# Editing a minibinder against the ascorbate-specific PTS system EIIA component

Target, the ascorbate-specific PTS system EIIA component: MALPALPDSAIVIASPVDDWRAAVGVVGAALVASGAALEGYGDEMVRMIDEHGPYVVIAPGLALAHARPGDSVVRDGLAVVTLAEPVPFGHPHNDPVSVVLGLALPTVGAHLESVADLANIFNDASVIPALAAATTADEIRRLMGVPA

Starting binder and first template: MDKYIKALEDVKEFVKDKSKIFKIRLKNGNPEEREEIRKEVRKLFIRTLNLLREIYRKYEEEKEGKEFTEEDKEFDELLQNALDILFFEFNKLR

Folding the sequences together gives this model.
Amino acid sequence: MALPALPDSAIVIASPVDDWRAAVGVVGAALVASGAALEGYGDEMVRMIDEHGPYVVIAPGLALAHARPGDSVVRDGLAVVTLAEPVPFGHPHNDPVSVVLGLALPTVGAHLESVADLANIFNDASVIPALAAATTADEIRRLMGVPA
Amino acid sequence: MDKYIKALEDVKEFVKDKSKIFKIRLKNGNPEEREEIRKEVRKLFIRTLNLLREIYRKYEEEKEGKEFTEEDKEFDELLQNALDILFFEFNKLR
């Protein structure tokens, strides 16, 4: 199983956001711009974090923003947002966050497959700082191992 | 179907049980011990995620070529619930 493609519309480099809500909003907008999700998906992701806490912060500096599969998901989608300045999500050990990934998959199984693939990529602790330092979309895609 | 429902319920119970144990160990540990426990939680998160993926893949192999049914909807809901529990329980510990 391969991760979703990562077109330029799904990549935001050095995003200037003030807080985690804005960061998740940028990720949601990238998923909409790339055609993976409808308007409102970003709000669904924010609501999940509000309800359940910062469970999306899966490694030092890295959040994996996602909501449940549903009507707001059009097709497989991955977004990568790097932040101009790291922001706290409220995680006791992994804050602040420099990189926010977004994941939108139409089924639970597809979602699970992508989450598992991402977990394997980020098992290498060097990938997160490399993403945070990246300056081009091609560099982001190379680090993630995905095509445009 | 009954074996897949049982497998998903077993994973959910496993995660809840391990989370309780990890919470106690983290509370009682010194800083070095707590860091080692968090590394253990990270490894177990990945292993459990892969276990869910294998359950899903075997279910899909049995359903290959068959139409979506209410049983498939139930499986998806249980799979989502197991995945949620894994994220909510383990990622806040590490």

All structures and outcomes here were computed, and none was confirmed by experiment.

## 1. R53H/R57N

On binder helix 2, both arginines formed salt bridges to target E113, and R53 also paired with target D117. The mutant scored far below the template. H53 still lay against target L112 and E113, but N57 hardly reached E113. Losing the positive charges facing this acidic patch was the likely cause.

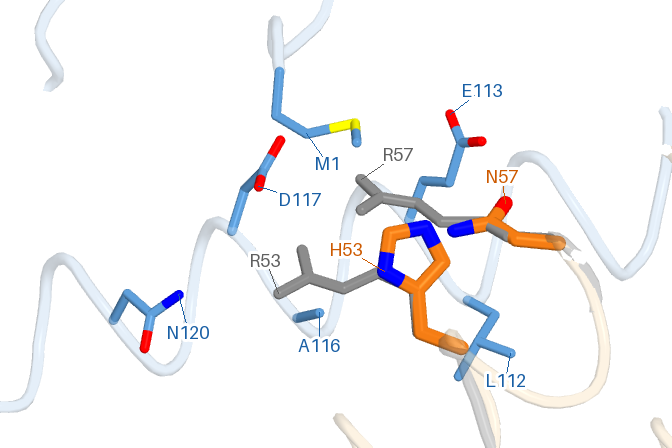
R53H/R57N near target E113 and D117, with old side chains gray, new ones orange and target residues blue. In every panel, a dashed line is a polar contact in that particular model; a bond that most other predictions lack is treated as absent in the text.

## 2. I46Q/L52F

In helix 2, I46 grazed target A119 and N123, while L52 rested on target L112. The pair was predicted to be deleterious. Q46 gained a hydrogen bond to target N120 and F52 stayed on L112, so the contacts did not explain the decline.

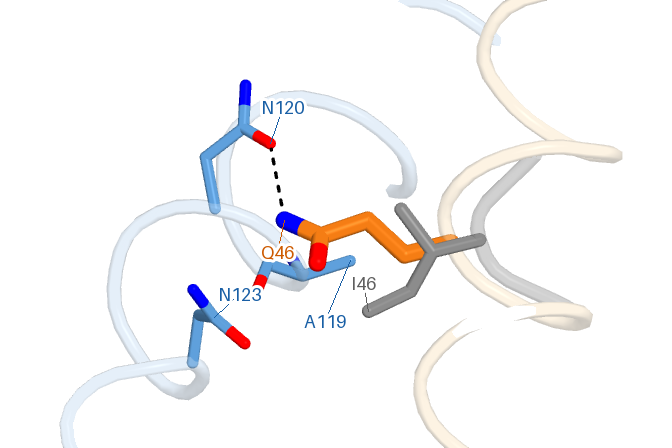
I46Q beside target A119, N120 and N123.

## 3. L52V/D84Y

L52 touched target L112, and D84, on helix 3, formed a salt bridge with target R68. This mutant underperformed in silico. V52 kept its partner, while Y84 lay against target M48, H66 and R68. Aromatic packing may have been a poor substitute for the charge pair.

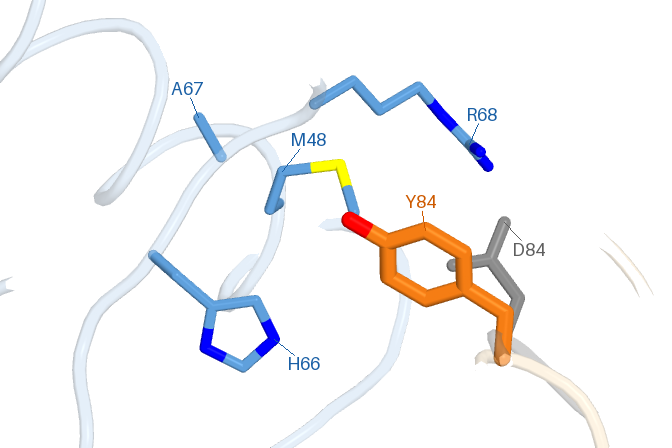
D84Y among target M48, H66 and R68.

## 4. D84T/K92R

Along helix 3, D84 paired with target R68 and K92 hydrogen-bonded to the backbone of target H52. The edits were predicted to weaken binding. T84 made no lasting contact, and R92 only brushed the target's H91–H93 loop. Giving up both polar links probably contributed.

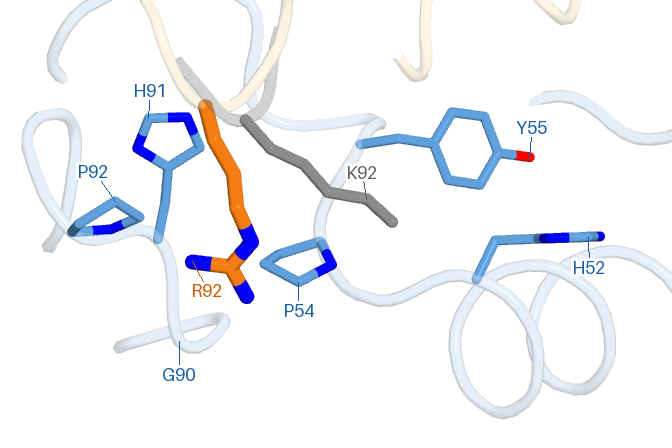
K92R near target H52, H91 and P92.

## 5. R57W/F87Y

R57 paired with target E113, and F87, on helix 3, nestled against target Y55, H66 and V115. By the model, the mutant was less likely to bind. W57 hydrogen-bonded to E113, and Y87 kept the same neighbours. The lost charge, or a hydroxyl in a largely nonpolar site, could have been responsible.

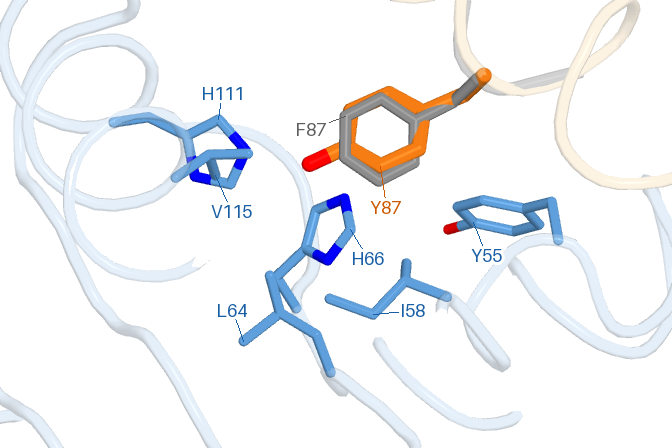
F87Y among target Y55, H66 and V115.

## 6. I46F/R57Y

I46 lightly touched target A119 and N123, and R57 bridged to target E113. The result scored below the template. F46 settled on A119 and Y57 hydrogen-bonded to E113, while binder R53 lost its bridge to target D117. Weaker charge pairing plausibly outweighed the added packing.

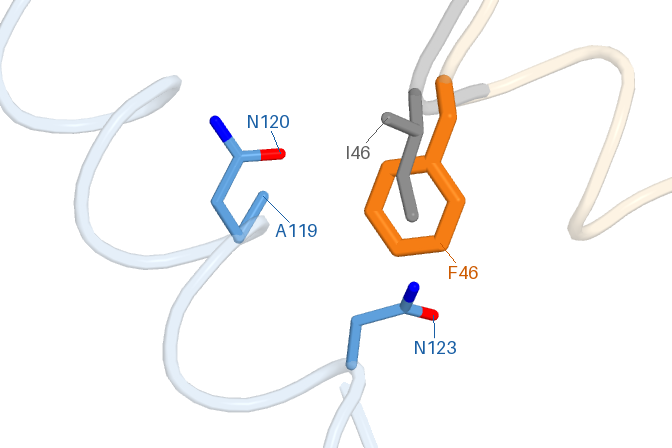
I46F beside target A119, N120 and N123.

## 7. R38H/R53K

On helix 2, R38 leaned on target H93, while R53 contacted target L112 and A116 and bridged to E113 and D117. The mutant outperformed the template in silico and replaced it. H38 added a hydrogen bond to H93, and K53 kept the D117 bridge. Binder R42, F45 and I46 gained packing against target A59, I58 and A119, respectively. A closer fit along helix 2 may explain the gain, though neither edit was tested alone.

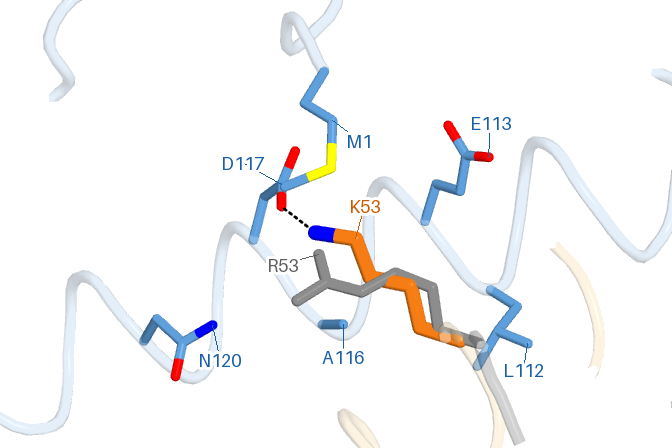
R53K near target E113, A116 and D117.

## 8. H38L/D76V

H38 hydrogen-bonded to target H93, and D76, on helix 3, skimmed target V108. These edits were predicted to be strongly deleterious. L38 and V76 packed against those same partners, but the hydrogen bond vanished, as did the contacts of binder R42 with target A59 and binder I46 with target A119. Helix 2 had probably loosened.

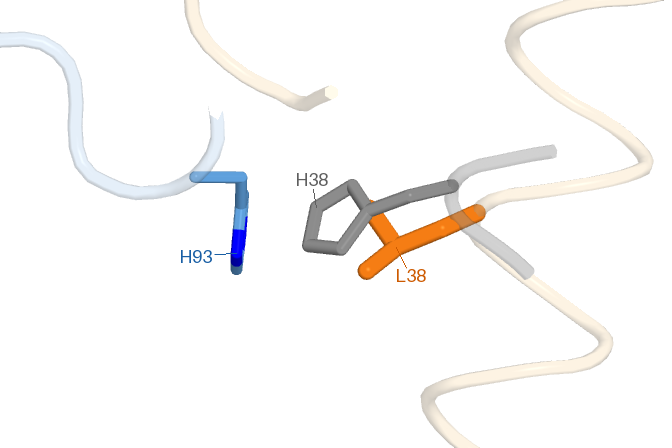
H38L beside target H93.

## 9. H38L/Q80F

H38 was bonded to target H93, while Q80, on helix 3, touched target R68 and V108. Predicted binding weakened sharply. F80 additionally reached target P69 and H111, but L38 could not hydrogen-bond, and binder R42, F45 and I46 lost packing. The resemblance to mutant 8 suggested a cost from H38L without isolating it.

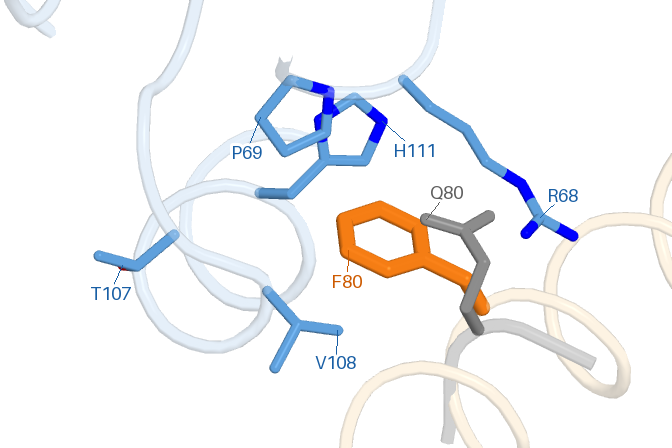
Q80F among target R68, P69, V108 and H111.

## 10. Y56D/F88Y

Y56, on helix 2, covered target G109 and E113, and F88, on helix 3, met target H52 and Y55. The combination underperformed in silico. Y88 added a hydrogen bond to H52, but D56 scarcely reached the target. Replacing a broad ring with an acid near E113 was a plausible liability.

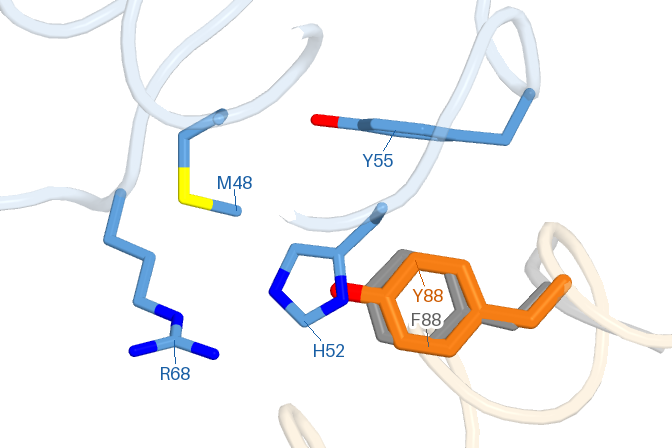
F88Y beside target H52 and Y55.

## 11. H38V/N91S

H38 hydrogen-bonded to target H93, and N91, on helix 3, to the backbone of target Y55. The model rated this mutant much less likely to bind. V38 lost steady contact, and S91 lost the Y55 bond while retaining a backbone bond to target H91. Both side chains were perhaps too short to keep the old links.

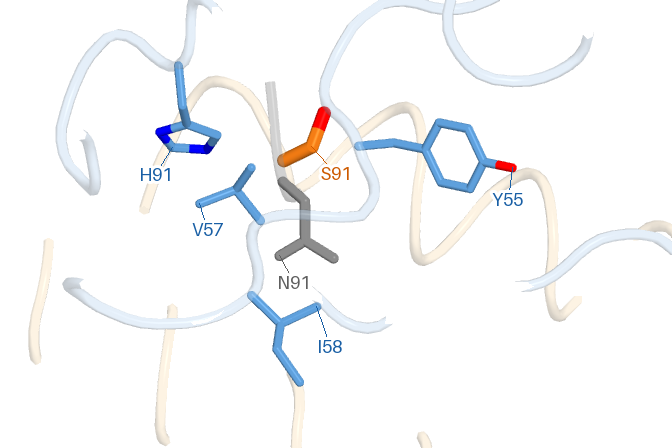
N91S near target Y55, I58 and H91.

## 12. K43N/I46T

In helix 2, K43 had no stable partner, and I46 sat against target A119 and N123. The mutant scored above the template and was carried forward in its place. N43 just reached N123, and T46 packed against target A119 and N120. Farther off, binder R94 replaced N91 in bonding to the target Y55 backbone. A small polar residue may suit this asparagine-lined surface, but the edits' effects could not be separated.

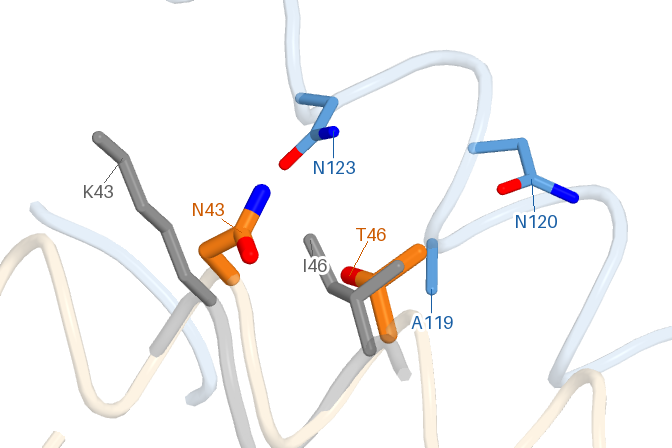
K43N/I46T beside target A119, N120 and N123.

## 13. R57Y/K92M

R57 bridged to target E113, and K92 now rested on target P92. Together the edits were predicted to be deleterious. Y57 hydrogen-bonded to E113, and M92 spread onto target P54 and Y55. The likely costs were the salt bridge and the lost packing of binder R42 and F45 against the target's I58–P60 loop.

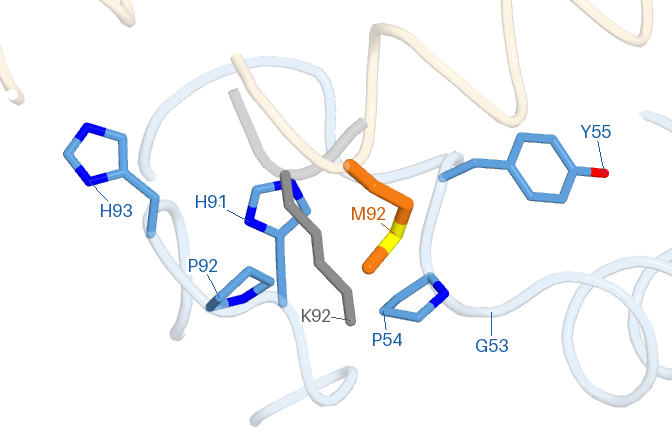
K92M near target P54, Y55 and P92.

## 14. Q80L/K92M

Q80 touched target V108, and K92 touched target P92. This mutant underperformed by a wide margin in silico. L80 added target R68 and P69, and M92 added target P54, yet binder R42 and F45 again left the target's I58–P60 loop. Extra hydrophobic contact on helix 3 apparently did not compensate.

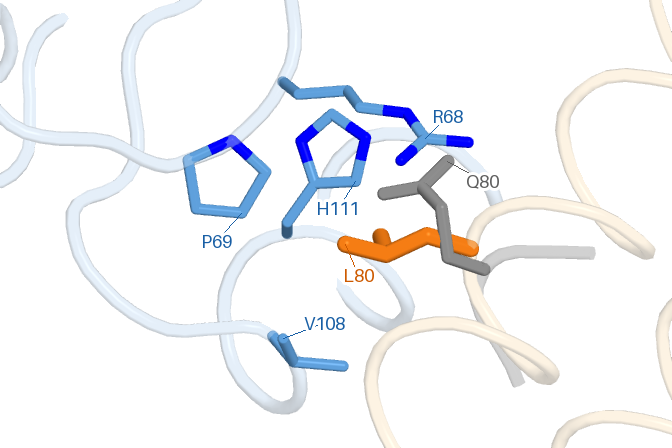
Q80L among target R68, P69 and V108.

## 15. Y56L/K92M

Y56 lay over target G109 and E113, with K92 against target P92. The pair scored below the template. L56 made only glancing contacts, while M92 met target P54, Y55 and P92. Packing against the target's I58–P60 loop was lost, as in every K92M mutant, hinting that methionine here disturbed the fit elsewhere.

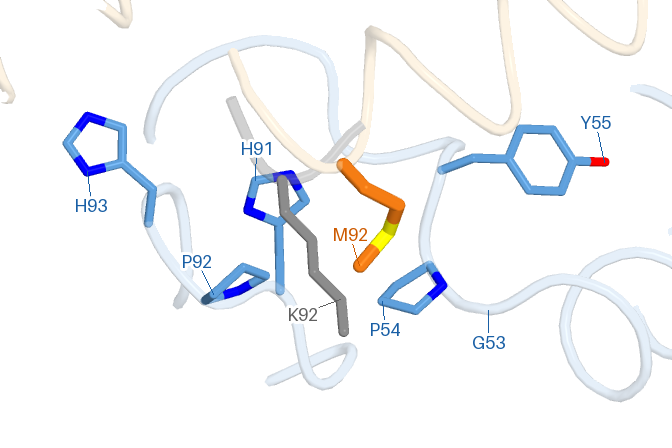
K92M beside target P54, Y55 and P92.

## 16. D84R/L93H

On helix 3, D84 now only grazed target R68, and binder L93 grazed target H93. Binding was predicted to weaken greatly. R84 hydrogen-bonded to target H52 but sat close to the positive R68, and the new histidine found no steady partner. The binder shifted, and its H38 parted from target H93, possibly because of that charge repulsion.

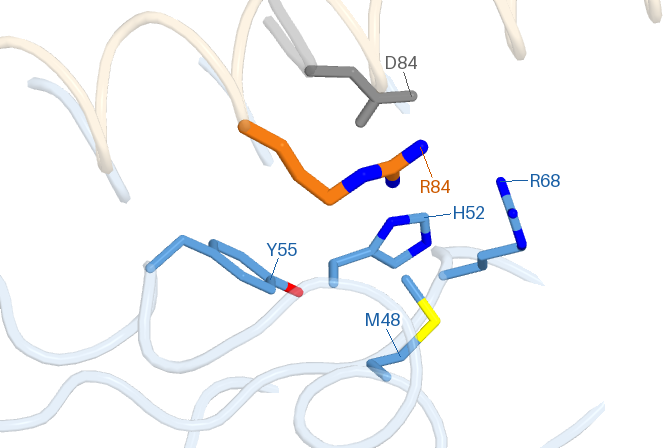
D84R near target H52, Y55 and R68.

## 17. K53N/Q80N

K53 bridged to target D117 and touched E113 and A116, while Q80 met target V108. The mutant fell far below the template in silico. N53 contacted target L112 and E113 without a salt bridge, and N80 touched target R68 and V108. As in mutant 1, removing the charge at position 53 was a likely cause.

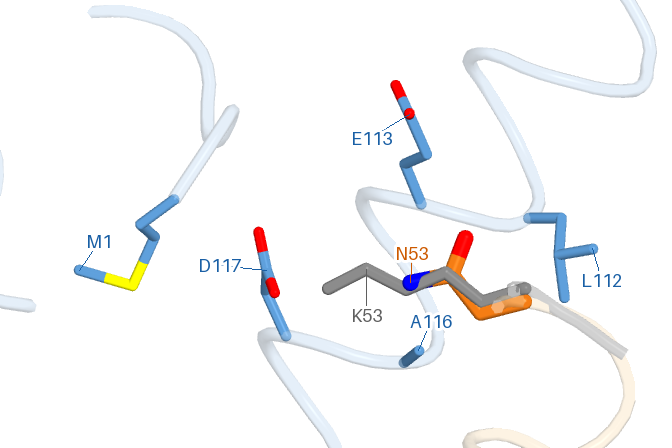
K53N near target L112, E113 and D117.

## 18. H38Q/N43S

H38 hydrogen-bonded to target H93, and N43 brushed target N123. By the model, binding became less likely. Q38 preserved the hydrogen bond, S43 lost contact, and the bonds of binder N91 and R94 rearranged. The histidine ring may matter beyond its hydrogen bond, although N43S could equally have been responsible.

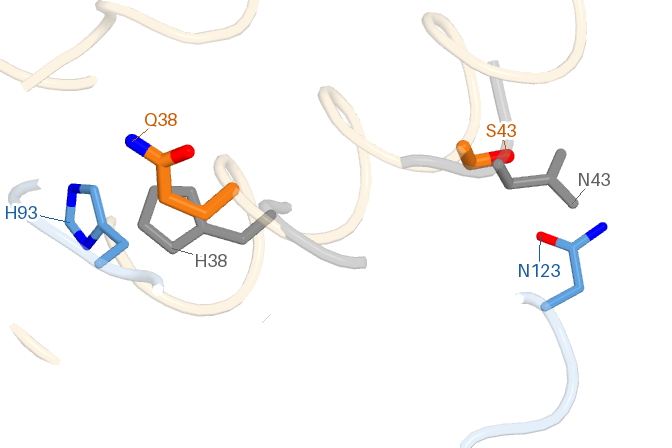
H38Q/N43S with target H93 and N123.

## Final design and what the target favors

The best design was mutant 12, which carried R38H/K43N/I46T/R53K and scored far above the start, with a confidently predicted interface.

Final sequence: MDKYIKALEDVKEFVKDKSKIFKIRLKNGNPEEREEIHKEVRNLFTRTLNLLKEIYRKYEEEKEGKEFTEEDKEFDELLQNALDILFFEFNKLR

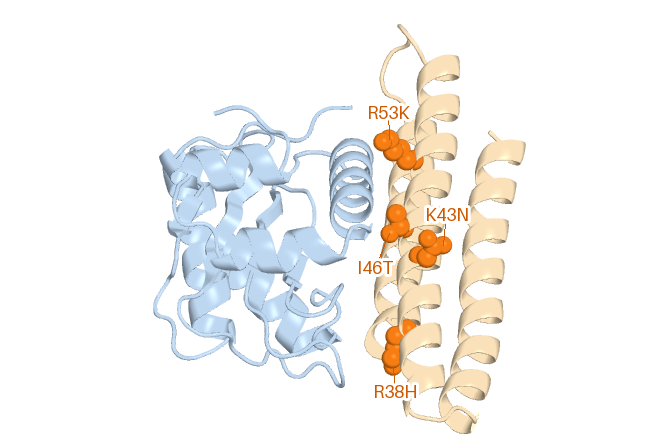
The final complex, with the target pale blue, the binder pale orange and side chains changed from the start as orange spheres.

Because edits came in pairs, preferences at single positions remain inferences. On binder helix 2, the predictions favored histidine at 38 against target H93, a small polar residue at 46 alongside N43, and positive charges at 53 and 57 facing target D117 and E113. They also favored keeping binder R42 and F45 against the target's I58–P60 loop, and tyrosine at 56.

Binder L49, L52 and L79 supplied nonpolar packing along the target's V108–A116 helix, while F87 and F88 set aromatic rings against target Y55. Elsewhere on helix 3, the predictions favored retaining polar Q80, D84, N91 and K92. They argued against neutralizing positions 53 or 57, placing aliphatic residues at 38, bringing positive charge near target R68, or swapping polar interface residues for hydrophobic ones merely to add contact.